How can a binder suit a surface where positive charges, negative charges and greasy side chains lie close together? That is the problem this site on an SH2 domain-containing protein sets for a 91-residue minibinder. Every structure and binding outcome here is computed, and none is measured.

Target sequence: MPSTSNREDIIRWFREEQLPLRAGFRVDHSGIAVWFHGIITRQEAEALLGGQKPGAFLIRVSERIMGFVLSYRYPEGFKHFLIDATDSCYMLLGDQIKFTTLTELVEYHMVNITANTMNKS

Starting binder: EYFGFSKEERRRLRGAFAKQPSNEEGDEKKQEEAVRSFDEFMEKYGKEISGLSPEDKKEALRELAEYMEKNPNASIEELLEKFKELLRRRQ

The predicted pose of the binder on its target:
Amino acid sequence: MPSTSNREDIIRWFREEQLPLRAGFRVDHSGIAVWFHGIITRQEAEALLGGQKPGAFLIRVSERIMGFVLSYRYPEGFKHFLIDATDSCYMLLGDQIKFTTLTELVEYHMVNITANTMNKS
Amino acid sequence: EYFGFSKEERRRLRGAFAKQPSNEEGDEKKQEEAVRSFDEFMEKYGKEISGLSPEDKKEALRELAEYMEKNPNASIEELLEKFKELLRRRQ
């Protein structure tokens, strides 16, 4: 599949390919994880996080590729990290660690992203 | 499999292109652009690449990885041009 798809193709990809894989669901599949916000824009994510303390985050569907974005409230602004979701695996783009669920990826990186952005950025 | 590259090779290349230092860490727009440029490149030149042996493809990838390590500030355009050059050397 070409990754130069428009937003409607990305929304279709999410509905038809990722939701059946339970992307964004709690581990017990009881519902949507509180950190998962689905199809929202970068601007909407920053508005939501702007009312939160530094360290707050959410996961959203990428606006420009078939993948996800981890949006993070940093003390002096926001950072957004692309998540590669190809081949039923999830990985921060350019990282070496793959996860089989989006929840595992989020849980692994949540502490590390906080430490990196507060201590080493 | 994408144009004869393994899933892991493709993912590694996409990640390497997206991590270029010209992309500010924490800015998904530049990473998205890099991914789109890489995928567009593979679609445009993939037929030419399909004619190479698996050994030639692996050698080109190894040389590209070495180039990227030596040129951490190379733009996505420079990297794609280098990759094309390495692939064509093998044709």
């Amino acid at each position: 599949m070409p990754s130069t798809s428009n937003r409607e193709d990305i929304i279709r990809w999410f509905r038809e390919e990722q939701l059946p894989l339970r992307a964004g669901f709690r581990v017990d599949h009881s519902g949507i994880a509180v950190w998962f916000h689905g199809i929202i824009t970068r601007q909407e994510a920053e508005a939501l996080l702007g009312g939160q303390k530094p360290g707050a985050f959410l996961i959203r569907v990428s606006e420009r590729i078939m993948g996800f974005v981890l949006s993070y409230r940093y003390p002096e602004g926001f950072k957004h990290f692309l998540i590669d979701a190809t081949d039923s695996c999830y990985m921060l783009l350019g990282d070496q660690i793959k996860f089989t669920t989006l929840t595992e990826l989020v849980e692994y990186h949540m502490v590390n992203i906080t430490a990196n952005t507060m201590n080493k950025s | 499999e994408y144009f004869g590259f393994s899933k892991e090779e493709r993912r590694r290349l996409r990640g390497a292109f997206a991590k270029q230092p010209s992309n500010e860490e924490g800015d998904e727009k530049k990473q998205e652009e890099a991914v789109r440029s890489f995928d567009e490149f593979m679609e445009k030149y993939g037929k030419e690449i399909s004619g190479l042996s698996p050994e030639d493809k692996k050698e080109a990838l190894r040389e590209l990885a070495e180039y990227m390590e030596k040129n951490p500030n190379a733009s996505i355009e420079e990297l794609l041009e280098k990759f094309k050059e390495l692939l064509r050397r093998r044709q």

At the start, the binder's first helix pairs arginines with target D84 and D87. Its second helix meets the target's basic R42, R60 and R64 and hydrophobic I65, V69 and L82. Each mutant is made from the running best, initially this design, and compared with it.

Is Q to L at position 31, with E to K at 32, a gain or a loss for binding?

Prediction: Seemingly a large loss. Binder Q31 originally hydrogen-bonds to the backbone of target L82, and E32 to target S62. The mutant cannot be placed reliably, but leucine's side chain forms no hydrogen bonds, and lysine may repel target R64.

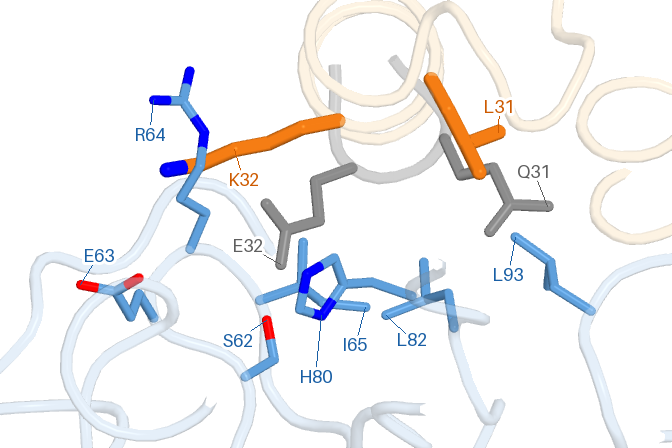
Substitutions at 31 and 32 are overlaid on the earlier pose near target S62, R64 and L82, with old side chains gray, new ones orange and target residues blue. Only one of the repeated predictions is pictured each time, with dashes for its possible hydrogen bonds; the text follows the consensus of the predictions, so the two can differ.

With E to Q at position 32 and V to L at 35, does the binder hold on as well?

Prediction: No, far less well. Binder E32 normally lies against target R64, and V35 against target I65. No clear binding mode emerges, so lost charge and added bulk are only possible causes.

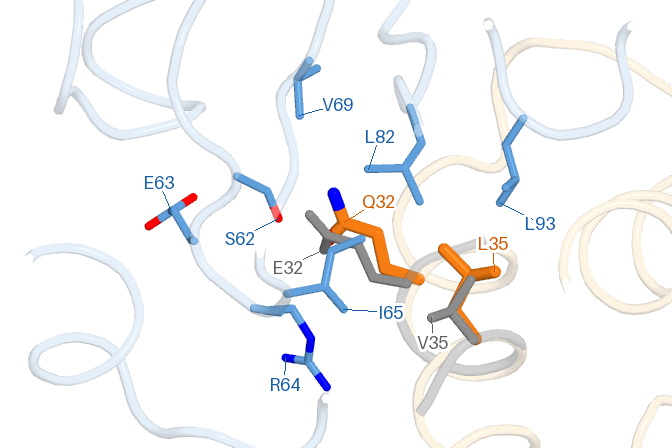
Glutamine 32 and leucine 35 are overlaid on the earlier pose near target R64 and I65.

If I introduce R to K at position 10, E to K at 25 and R to L at 36, does binding go down?

Prediction: No, it holds steady. Position 10 loses its salt bridge to target D87, and 25 remains peripheral. Leucine 36 gives up hydrogen bonds to the target backbone but still rests against its R64 and I65. These polar links seem dispensable here, though the mutant is not kept.

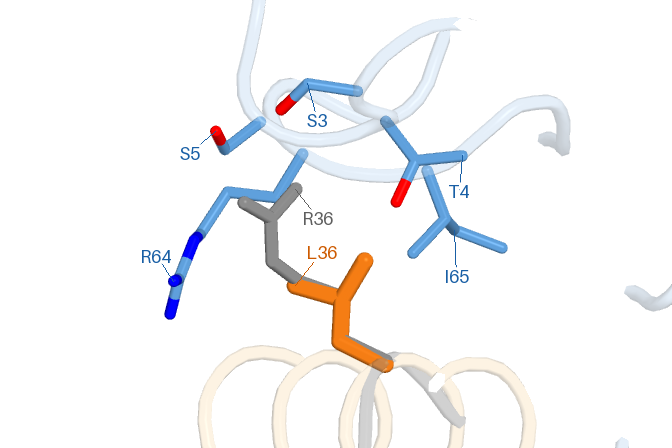
R to L at 36 appears beside target S5, R64 and I65.

Is combining R to K at position 14, E to R at 25, E to Q at 28 and V to I at 35 a gain or a loss?

Prediction: Seemingly a heavy loss. The substitutions alter binder R14, which pairs with target D84, and E28, which pairs with target R42 and R60. Without a dependable complex, the cause stays open.

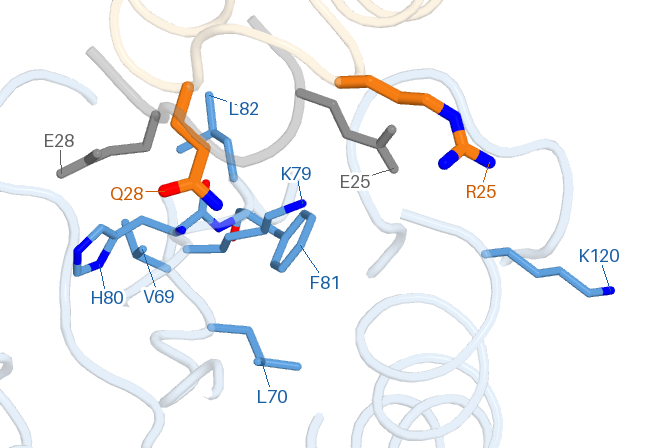
Arginine 25 and glutamine 28 are overlaid on the earlier pose near target K79 and H80.

Does the grip survive G to K at position 26 and E to H at 28?

Prediction: No, it weakens greatly. Both original residues form backbone hydrogen bonds with target H80. The mutant's placement is uncertain, but the loop may need glycine's flexibility, or histidine may fit poorly.

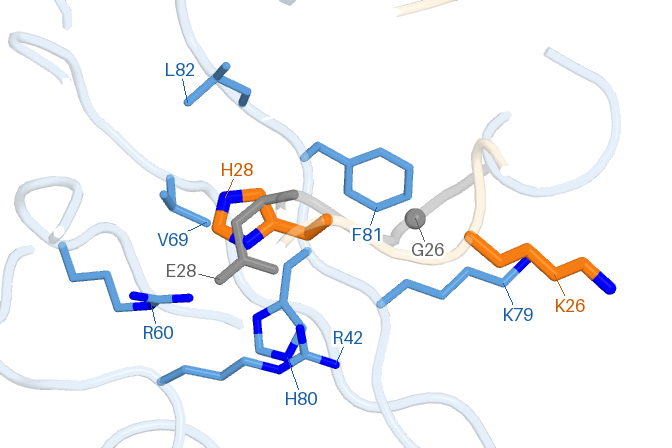
Substitutions to lysine 26 and histidine 28 appear near target R42, R60 and H80.

Does binding fall with R to K at positions 10 and 11 and E to K at 32?

Prediction: Yes, it drops sharply. Both arginines originally pair with target D87, and the mutant finds no settled position. Lysine 10 is tolerated in an earlier mutant, so suspicion falls on position 11 or the charge reversal at 32.

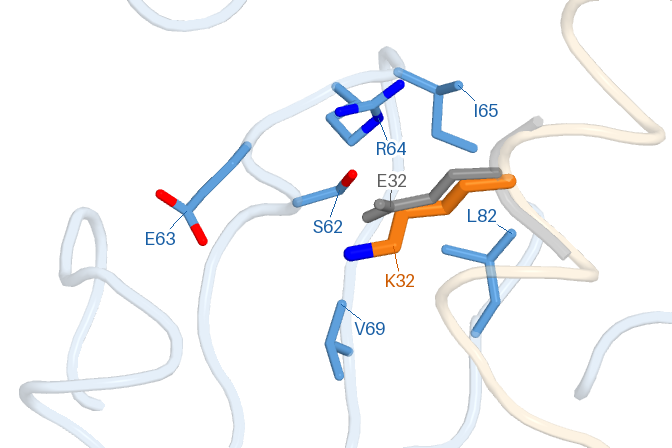
E to K at 32 is overlaid on the earlier pose near target S62 and R64.

Would you call R to Q at position 10, E to Q at 28, R to Y at 36 and E to R at 43 a gain or a loss?

Prediction: Seemingly a wash. Glutamine 28 trades its salt bridges for a hydrogen bond to target R42, and binder G26 and Q31 lose their bonds to the target backbone. New links from binder R11 to target D84 and from R14 to target T86 may compensate. Position 28 apparently need not be charged. The starting design remains the running best.

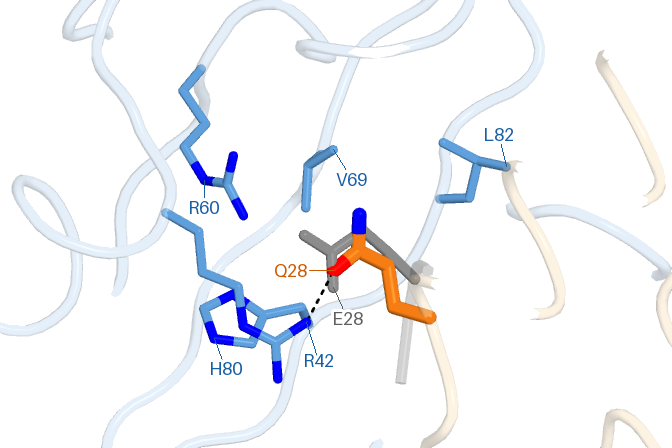
E to Q at 28 appears with target R42, R60 and H80.

Does the binder hold on as well with Q to V at position 31 and V to T at 35?

Prediction: No, much less well. Valine cannot reproduce glutamine's hydrogen bond to target L82, and threonine would bring a hydroxyl to the target's greasy I65. Either might matter, but the modelled complex is too uncertain to tell.

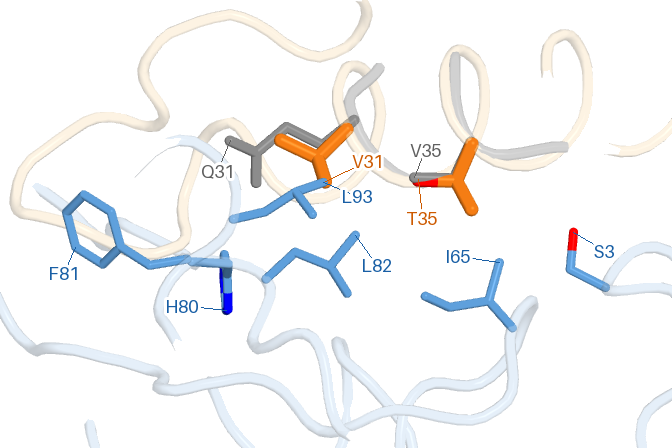
Valine 31 and threonine 35 are overlaid on the earlier pose near target I65 and L82.

If I introduce E to V at position 28, K to E at 29 and Q to E at 31, does binding go down?

Prediction: No, it goes up. Valine 28 nestles against target V69, H80 and L82, glutamate 29 forms salt bridges with target R42 and R64, and glutamate 31 meets target L93. Plausibly the hydrophobic patch gains a better partner while the neighbouring acid takes over charge pairing. All three are carried forward, and none can be credited alone.

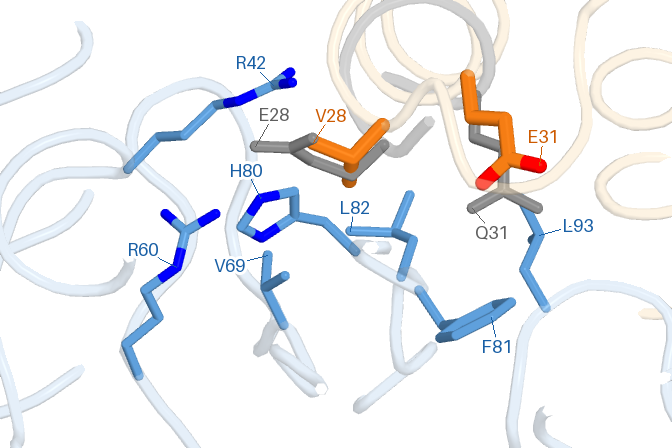
Substitutions to valine 28 and glutamate 31 appear with target V69, H80, L82 and L93.

Is E to V at position 32, with V to M at 35, a gain or a loss?

Prediction: Seemingly a large loss. In the running best, E32 hydrogen-bonds to target S62 and pairs with target R64, and valine can do neither. Methionine may also crowd target I65 and L93, though no trustworthy arrangement is found.

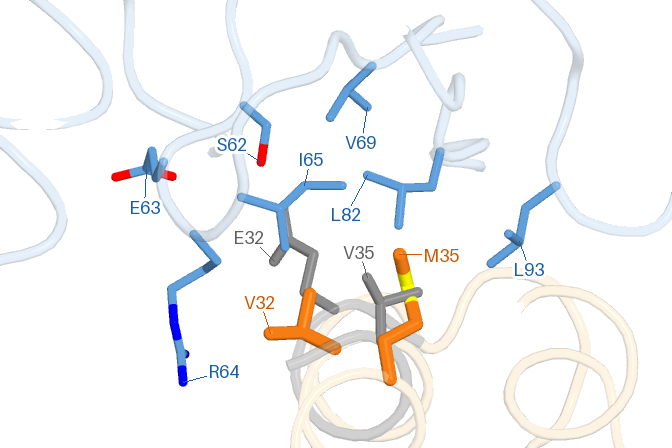
Substitutions to valine 32 and methionine 35 appear near target S62, R64 and I65.

Does the binder hold on as before with Q to V at position 20, P to D at 54 and E to K at 55?

Prediction: Yes, about as well. None of these positions makes lasting contact with the target, before or after, and the running best stays.

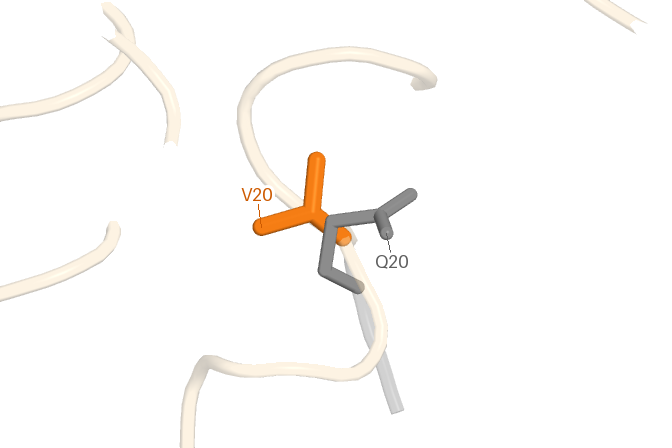
Q to V at 20 appears with no target residue close enough to draw.

Does binding fall with A to G at position 18, E to P at 25, L to V at 61 and K to R at 82?

Prediction: No, it rises. Glycine 18 only grazes target L93, and proline 25 exchanges contacts with target K79 and F81 for S121. Binder positions 61 and 82 lie off the interface. Meanwhile, target L82 gains a backbone hydrogen bond from binder E31 and packing from V35, so the second helix may be better seated. All four substitutions are kept.

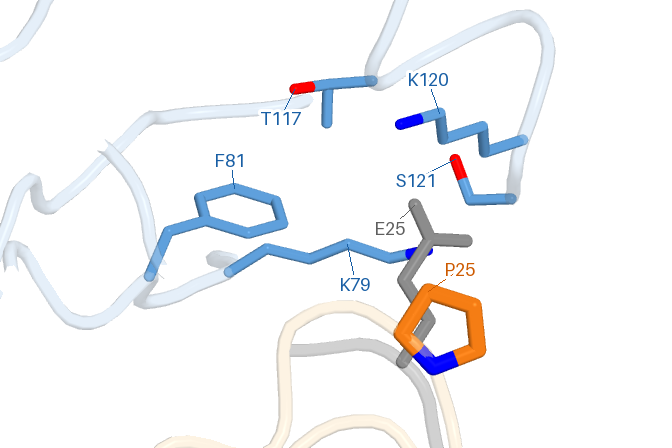
E to P at 25 appears near target K79, F81 and S121.

Is R to Q at position 11, with V to N at 28, a gain or a loss?

Prediction: Seemingly a severe loss. Glutamine removes the charge that pairs with target D87, while asparagine would put a polar amide against target V69 and L82. Both explanations are tentative, since the mutant docks in no convincing way.

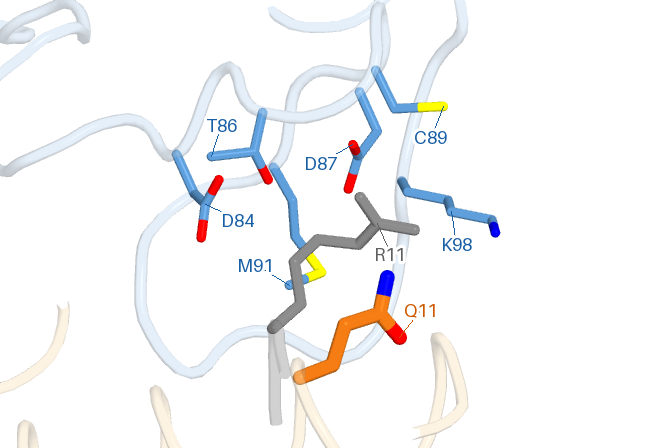
R to Q at 11 is overlaid on the earlier pose near target T86, D87 and M91.

Does the grip last with V to E at position 28 and E to L at 31?

Prediction: No, it is far weaker. Leucine 31 cannot keep the side-chain hydrogen bond to target L82. Glutamate 28, tolerated at the start, now adjoins binder E29 and may be repelled by it. No reliable structure separates these possibilities.

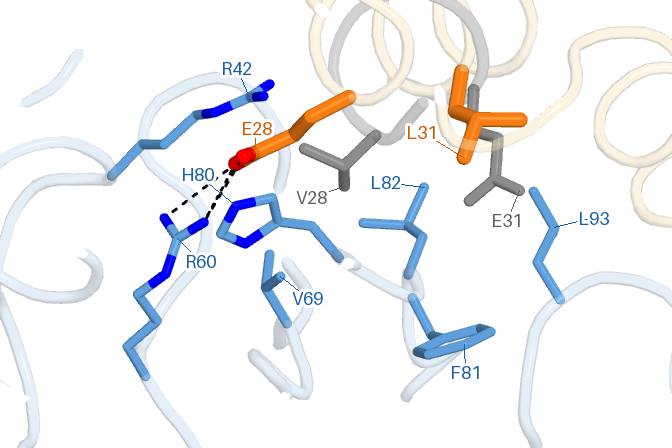
Substitutions to glutamate 28 and leucine 31 appear near target R42, V69 and L82.

If I introduce G to M at position 18, P to L at 25 and V to I at 35, does binding go down?

Prediction: Yes, steeply. Methionine 18 reaches target L93, but leucine 25 leaves target S121, and isoleucine 35 keeps target I65 while losing L82 and L93. Binder E8 also parts from target K98, and R11 from target T86 and M91. The added bulk may shift both helices.

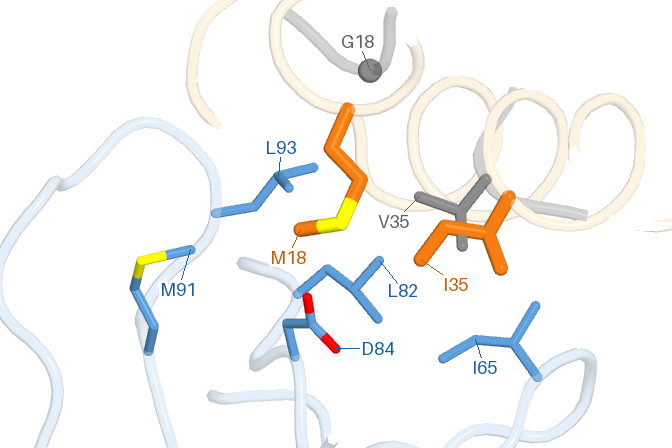
Substitutions to methionine 18 and isoleucine 35 appear with target I65, L82 and L93.

Is K to A at position 7, with K to L at 84, a gain or a loss?

Prediction: Seemingly a gain, and both are kept. Alanine 7 touches target D87 as lysine does, and binder position 84 stays off the interface. Binder R14 gains a hydrogen bond to target T86, while E32 loses touch with target I65. These contacts do not clearly explain the improvement.

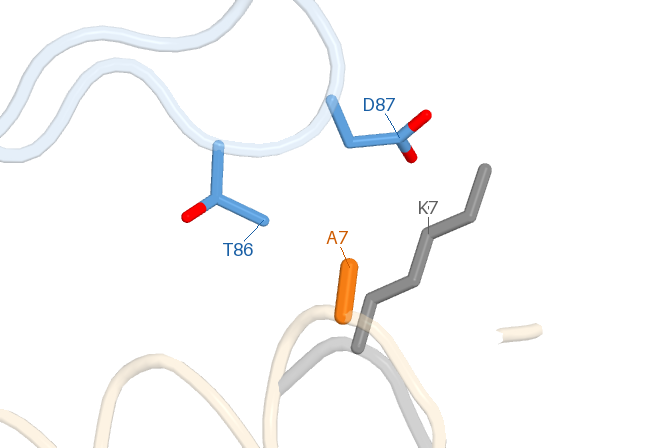
K to A at 7 appears beside target T86 and D87.

Which design comes out best overall?

It is this last mutant, predicted to bind far better than the start. It carries A7, G18, P25, V28, E29, E31, V61, R82 and L84.

Final binder: EYFGFSAEERRRLRGAFGKQPSNEPGDVEKEEEAVRSFDEFMEKYGKEISGLSPEDKKEAVRELAEYMEKNPNASIEELLERFLELLRRRQ

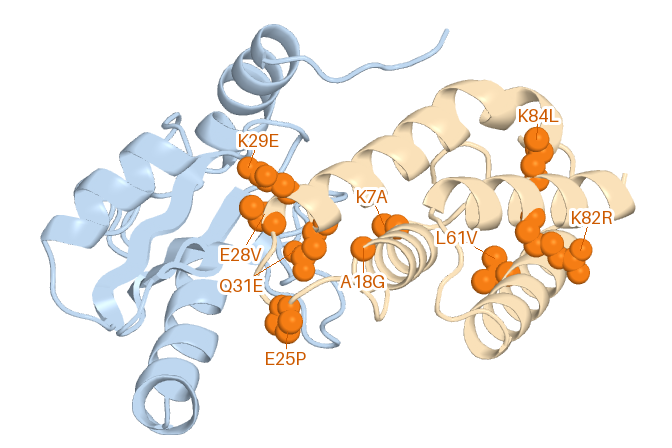
The final complex shows the target in pale blue and the binder in pale orange, with side chains that differ from the start as orange spheres.

What does this target want from a binder?

The predictions favor a second helix that combines compact hydrophobic side chains with acids. Valine 28 fits against target V69, H80 and L82, and valine 35 against target I65, L82 and L93. Glutamate 29 pairs with target R42, glutamate 31 hydrogen-bonds to the backbone of target L82, and glutamate 32 bonds to target S62 beside R64. Glycine 26 meets the backbone of target H80. On the first helix, E8 pairs with target K98, while arginines 11 and 14 engage the target's D84 and T86 region.

The predictions disfavor replacing E32, putting a hydrophobic residue at 31, or making 35 larger or polar, although each of these is tested only alongside other substitutions. Binder positions 10, 20, 36, 54 and 55 appear more forgiving.